Designing a minibinder against a Cytophagales sigma factor

The target is an RNA polymerase sigma-70 factor of the ECF subfamily, from Cytophagales, or possibly one domain of it.

Target sequence: MYQASISLSTHYFYYQIDTVFFQTRQIFTNLTSLATAFVFSSSYHRTQEEIRAEYEIVQKAQQNPQFFAPLYEKYYEAIFIYINRRVDDEEITADMTAQVFYKCLKSLPKYNFQGVPFSAWLFKITINEINQFFKQQQNRQRVVSLKEKHINILFEEIQHHDIKDKYELVTQLLENLEPEEVQFLELRFFEDRSFKEIGFLLGLTEVNAKVKTYRILGKLKAHAEELLKR

Starting minibinder: MLKKYKKLFKNISLDDPILQLLLIVARSGNPERFKHALKALEKEFPEYDDDLRRIYDFADENPEDFAKDQAKYFEEE

Predicted starting complex, target first:
């Protein structure tokens, strides 16, 4: 047992995290549109209509790239956040995000439907850009930095207890995961990707993506129980 | 509109994904995203540095006008 006293800076950090999560929850609560809330709560898998509608926009953009503008607006922030979790310099993150969209436009004329939503293909470009960035740095991907929003998401998936130090718990749990293992959790729970999409992104079958994702989640749950059994 | 911008990019063709991205980003009206798009393209295409610098300076000084001119261009097509 080595849990020393919580420092003043640690206490302030937990306060900031709780404040952000509370404000985010309040915003969703104040948005009383049941259709909007239902869409967000059921967005684990994109509908076939959504996939088809987006593909029609992509086909127009293959003929005239300016039709890509709605997809650029739709995905910019999601791609930025995904990169930023691995690159903690916002200037570099913004540069890499622009590079992703450039490569997307460059490759768009050759794009054909891959059995997954277009956004999965866009995220594959993003993953490749991240891999290239770390290769040029002569570094392996080391740590995926989660922010307050994502800590709360993982807490919900672990089947939480009433825990005062949830940030500390989640941080300890993630330190025992390789970056590749964290990637499965991100794609599944932060980006709401189906296991078919995760398989496409990571070069796995749908079944293997599912099995690996649940194994990693199971490791988190078992470790959390071990840390909490007292 | 196209004639107005021809002075800004002498070596970049209109079909190039470089210009297409810059036009899409300019239409969004977000100067920080435009700055980063230019920076990424300068890294890839140093031979276009003068063109990209002139486009940056023009858009940085006239972000709303640049976006309006781009929208008018699409409407004429």
């Amino acid at each position: 047992m080595y849990q020393a006293s919580i420092s003043l800076s640690t206490h302030y950090f937990y306060y900031q995290i709780d404040t952000v999560f509370f404000q985010t929850r309040q915003i969703f609560t104040n948005l009383t549109s049941l259709a909007t809330a239902f869409v967000f709560s059921s967005s684990y898998h994109r509908t076939q209509e959504e996939i088809r509608a987006e593909y029609e926009i992509v086909q127009k953009a293959q003929q005239n790239p300016q039709f890509f503008a709605p997809l650029y607006e739709k995905y910019y922030e999601a791609i930025f956040i995904y990169i930023n979790r691995r690159v903690d310099d916002e200037e570099i993150t913004a540069d890499m995000t622009a590079q992703v969209f450039y490569k997307c436009l460059k490759s768009l004329p050759k794009y054909n439907f891959q059995g997954v939503p277009f956004s999965a293909w866009l995220f594959k470009i993003t993953i490749n850009e991240i891999n290239q960035f770390f290769k040029q740095q002569q570094n392996r991907q080391r740590v995926v930095s989660l922010k307050e929003k994502h800590i709360n998401i993982l807490f919900e998936e672990i089947q939480h207890h009433d825990i005062k130090d949830k940030y500390e718990l989640v941080t300890q749990l993630l330190e025992n995961l390789e970056p590749e293992e964290v990637q499965f959790l991100e794609l599944r729970f932060f980006e709401d990707r189906s296991f078919k999409e995760i398989g496409f992104l990571l070069g796995l079958t749908e079944v293997n993506a599912k099995v690996k994702t649940y194994r990693i989640l199971g490791k988190l749950k078992a470790h959390a129980e071990e840390l909490l059994k007292r | 509109m196209l004639k107005k911008y021809k002075k800004l990019f002498k070596n970049i063709s209109l079909d190039d994904p470089i210009l297409q991205l810059l036009l899409i980003v300019a239409r969004s009206g977000n100067p920080e995203r435009f700055k980063h798009a230019l920076k990424a393209l300068e890294k890839e295409f140093p031979e276009y540095d003068d063109d990209l610098r002139r486009i940056y300076d023009f858009a940085d000084e006239n972000p709303e006008d640049f976006a309006k001119d781009q929208a008018k261009y699409f409407e004429e097509e």

All structures and effects on binding here are a model's predictions, and none was measured.

The first mutant was Q20M+K39E+E77D. The binder's Q20 lay against target P65 and hydrogen-bonded to Q66, its K39 formed salt bridges with target E91 and D95, and its E77 had no steady contact. Predicted recognition of the target was poorer than in the starting design. M20 kept the packing but lost the hydrogen bonds, E39 put a negative charge beside target D95, and D77 only grazed Q66. Lost bonds and charge repulsion may both have contributed.

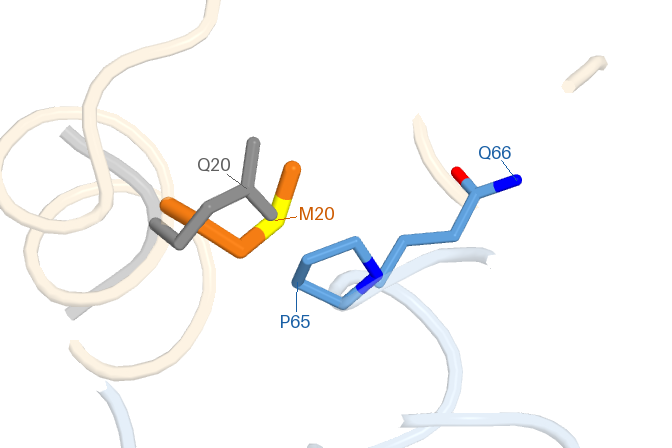
Q20M near target P65 and Q66, with the old side chain gray, the new one orange and target residues blue. Dashes in these pictures mark polar contacts in a single prediction; some don't hold up in repeat predictions, and the text doesn't count them.

P17E+V25A+F74N changed three binder residues that rested on the target: P17 on Y102, L105 and K106, V25 on Y72, and F74 on Q66. The modelled complex seemed far more loosely bound, with no reliable placement of the binder. Each mutation gave up nonpolar surface, a plausible cause.

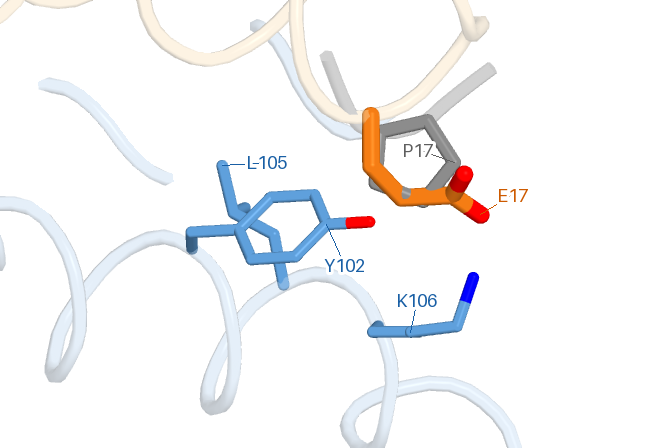
P17E beside target Y102, L105 and K106.

F34L altered a position in the binder's third helix with no steady target contact. Predicted binding was essentially unchanged. Leucine made no lasting contact either, and the starting design stayed in place.

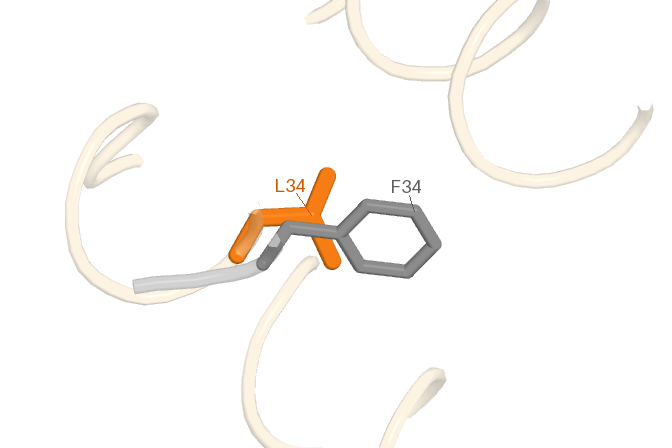
F34L, with no target residue close enough to draw.

L21F replaced a leucine in the binder's second helix that touched target Y102 and L105. In its presence, modelled binding appeared enhanced. The phenylalanine kept both contacts and also reached target A98 and F101, although binder P17 slipped off Y102 and L105. The larger ring probably filled this hydrophobic patch better. This became the best design so far.

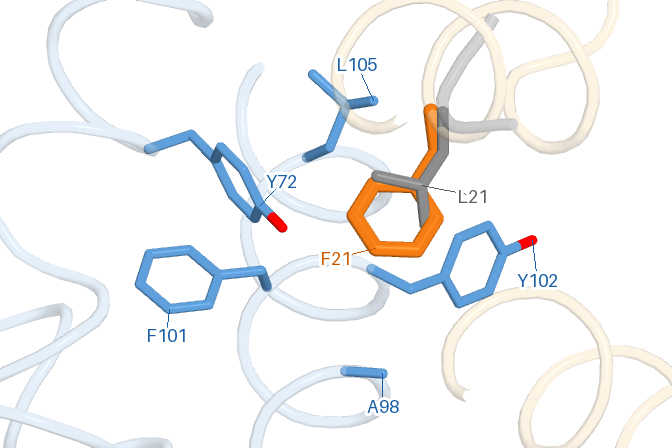
L21F among target Y72, A98, F101, Y102 and L105.

Next came R33I+H36F+K68R. Binder R33 lay along target Y72 and Y76 and paired with E73, H36 hydrogen-bonded to target E91 and D95, and K68 had no steady contact. The mutant was predicted to associate far less readily than the best design so far. No dependable pose emerged, perhaps because two polar partners of the target's acidic residues had turned hydrophobic.

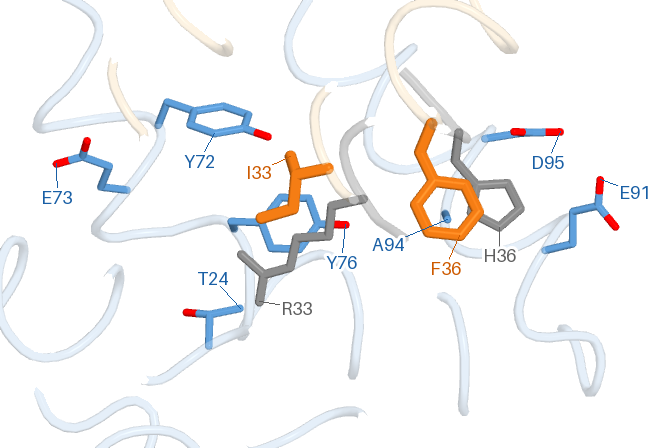
R33I and H36F near target Y72, E73, Y76, E91 and D95.

F9Y+N30R+L41M combined two binder loop positions that made no steady contact with L41, which touched target Y102. Predicted recognition improved over the best design so far. R30 formed a salt bridge with target E73, M41 stayed on Y102, and Y9 remained out of contact, while binder H36 and K39 lost their bonds to D95. The new charge pair is an appealing explanation, but it was never tested alone. All three mutations were carried forward.

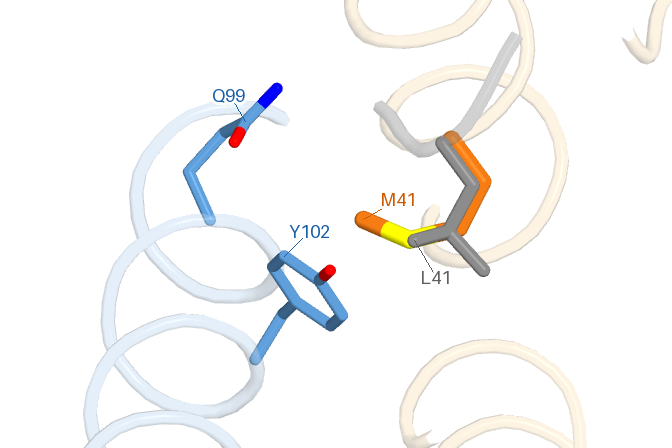
L41M beside target Q99 and Y102.

In I18W+L23Q+I24Y, the original binder I18 touched target Y102, L23 touched Q66, and I24 nestled among Q66, F68, A69, Y72 and L105. The predicted complex seemed more loosely bound. W18 reached further and Y24 hydrogen-bonded to target E73, but Y24 lost most of the isoleucine's packing and Q23 lost contact. The binder shifted, breaking Q20's hydrogen bonds to target Q66. The bulky rings may have pushed the helix out of its seat.

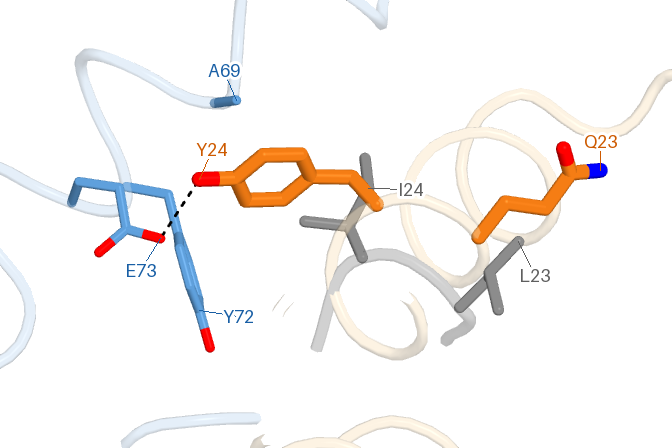
L23Q and I24Y, with target A69, Y72 and E73.

R27Q replaced a binder arginine that hydrogen-bonded to target Q66. Binding-wise, the prediction was about the same. Glutamine made no steady contact, but the pose shifted and binder H36 and K39 regained their bonds to target D95, possibly offsetting the loss. The mutation was not kept.

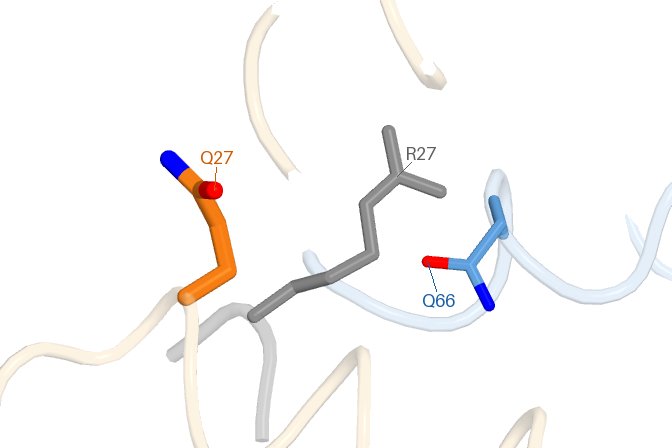
R27Q near target Q66.

F21R+R27Y+R30K changed the binder's ring on target A98, F101 and Y102, its hydrogen bond to Q66 and its salt bridge to E73. Modelled binding appeared greatly diminished, and the binder found no convincing position. Putting a charge into the hydrophobic patch is the likeliest culprit, though the other mutations may share the blame.

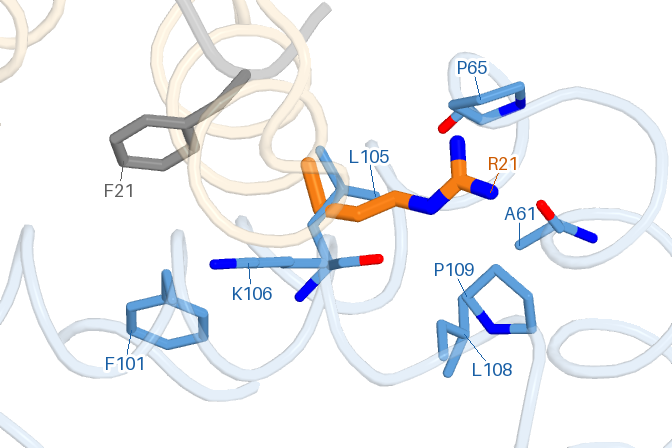
F21R laid onto the earlier pose, near target F101, L105 and K106.

Before I18V+S28A+R33Y, binder I18 touched target Y102, S28 grazed Y72 and E73, and R33 paired with E73 while resting on Y76. This mutant was predicted to associate much less readily. V18 kept its contact, A28 settled on Y72 and E73, and Y33 lay against Y72 and Y76 with a hydrogen bond to target E77. Position 33 lost its salt bridge, but the contacts do not clearly explain so large a drop.

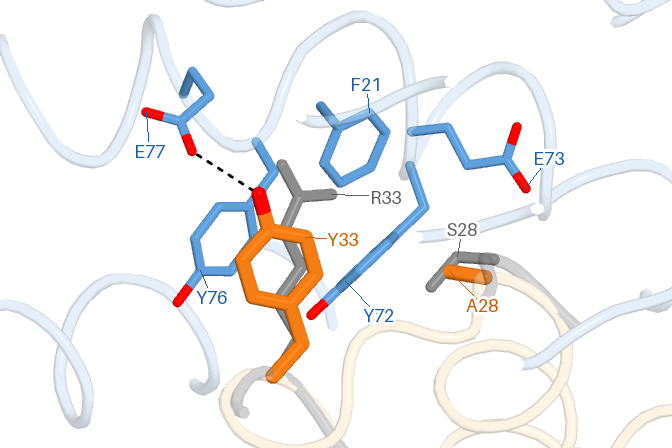
S28A and R33Y near target Y72, E73, Y76 and E77.

L23T+S28K+R33M revisited binder S28 and R33, both beside target E73, along with L23, which touched Q66. Predicted recognition was far poorer than in the best design so far, with no trustworthy pose. Methionine could not replace the arginine's charge, and lysine may have been too large for position 28.

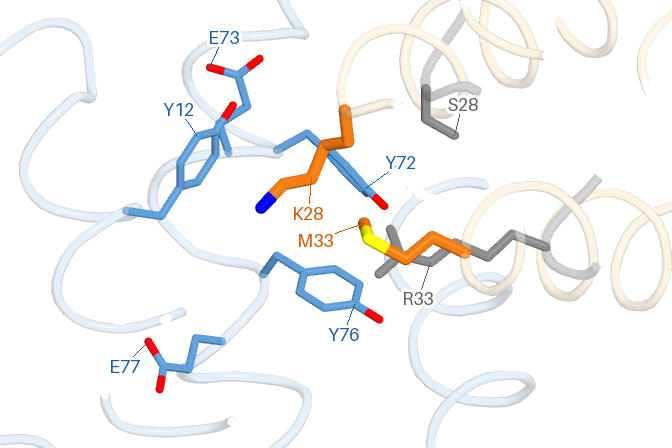
S28K and R33M near target Y72, E73, Y76 and E77.

R33L changed only the binder arginine that met target E73 and Y76. The modelled complex seemed more loosely bound. Leucine still touched Y76 but could not form the salt bridge. This suggests that the charge mattered beyond the packing, consistent with every earlier replacement of R33.

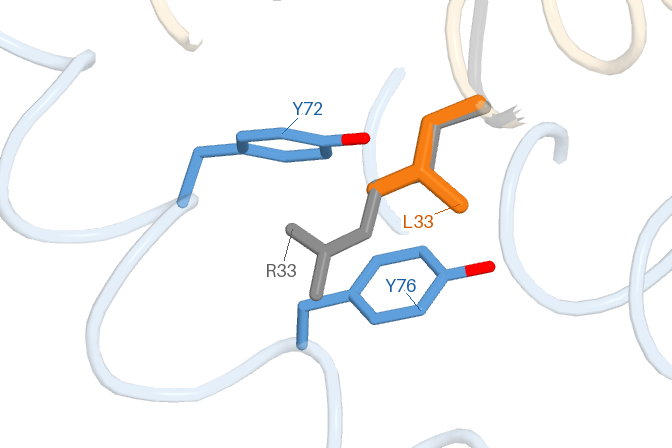
R33L beside target Y72 and Y76.

Q20I+I24V+R27E involved the binder's Q20 and R27, both hydrogen-bonded to target Q66, and I24, seated against F68, A69, Y72 and L105. Predicted binding was severely impaired, and the binder's placement was uncertain. Since R27 had been replaceable by glutamine, suspicion falls on the lost Q20 bonds, the smaller valine or the new negative charge.

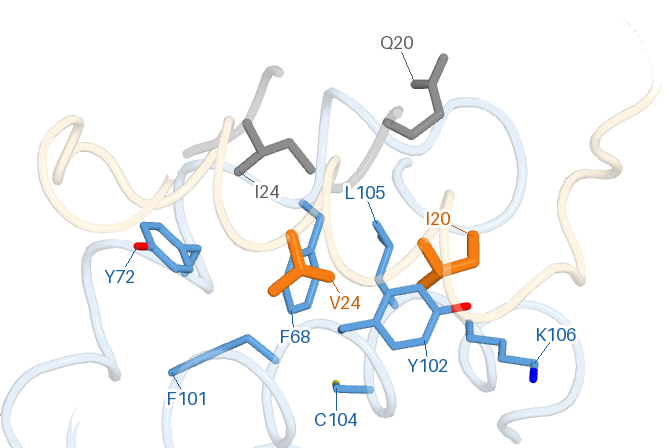
Q20I and I24V laid onto the earlier pose, near target F68, Y72, F101 and L105.

E44D shortened a binder glutamate that only brushed target Q99. Modelled binding appeared unaffected. The aspartate hydrogen-bonded to Q99, but this exposed bond apparently added little, and the mutation was left behind.

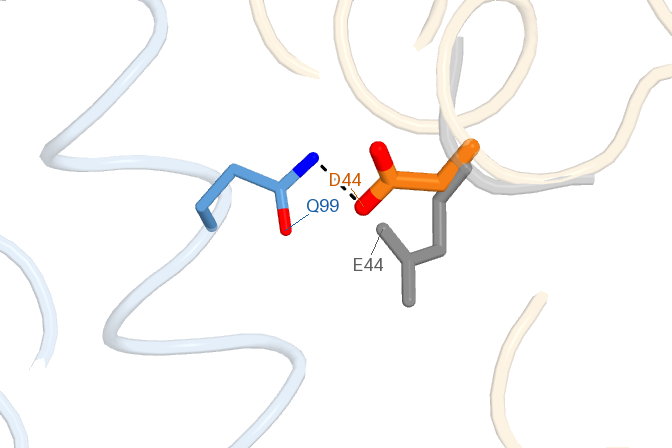
E44D beside target Q99.

K10P+A40S+E44K altered binder K10, which had no steady contact, A40, which touched target Q99 and bonded to it through the backbone, and E44 again. The mutant was predicted to associate more readily than the best design so far. S40 added hydrogen bonds to target D95 and Q99, K44 lay against Y102 despite the like charge of nearby K103, and P10 stayed out of contact. Serine's small hydroxyl seems well suited to this polar spot, though the credit cannot be divided. All three mutations were kept.

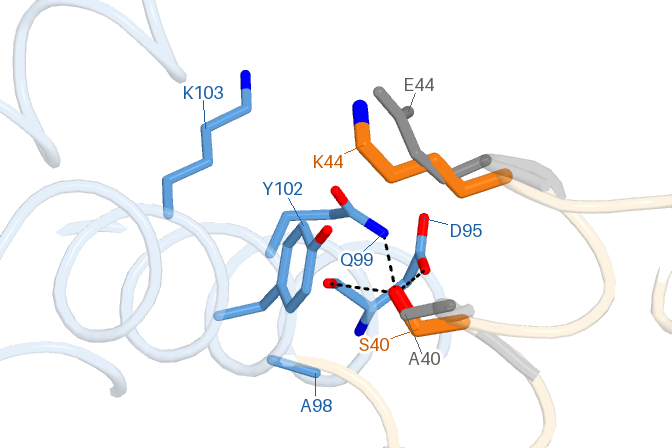
A40S and E44K with target D95, A98, Q99, Y102 and K103.

K35E+A59P+F74Y changed binder K35 and A59, neither in steady contact, and F74, which rested on target Q66. Predicted recognition was poorer. None of the new residues held a contact, and the pose shifted, separating binder R30 from target E73 and K44 from Y102. Proline may have disturbed the binder's fourth helix, but that is a guess.

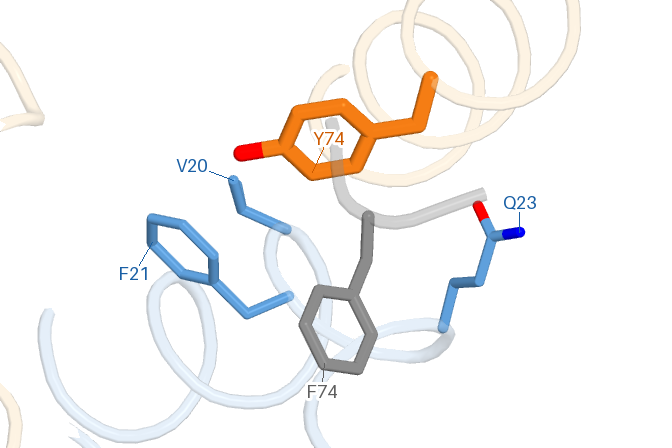
F74Y near target V20, F21 and Q23.

The best design overall carried F9Y+K10P+L21F+N30R+A40S+L41M+E44K and was predicted to bind far better than the start, with a confidently modelled interface.

Final sequence: MLKKYKKLYPNISLDDPILQFLLIVARSGRPERFKHALKSMEKKFPEYDDDLRRIYDFADENPEDFAKDQAKYFEEE

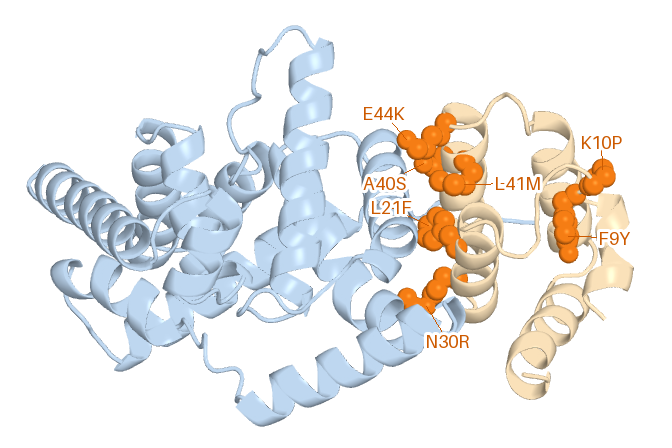
The final complex, with the target pale blue, the binder pale orange and the changed side chains as orange spheres.

For this target, the predictions favor a hydrophobic center with polar partners around it. The center wants an aromatic ring at binder position 21, against target A98, F101 and Y102, with isoleucine at 24 and nonpolar neighbors at 17, 18, 25, 41 and 45. Around it, the favored design placed Q20 against target Q66, arginines at 30 and 33 against E73, and H36, S40 and K43 along E91, D95 and Q99. Single mutations support F21 and R33 most directly, while the rest relies on combined changes and modelled contacts.

The predictions argue against removing the positive charge at 33 and, less certainly, against charging the hydrophobic center, resizing I24, making Q20 nonpolar or placing an acid beside target D95.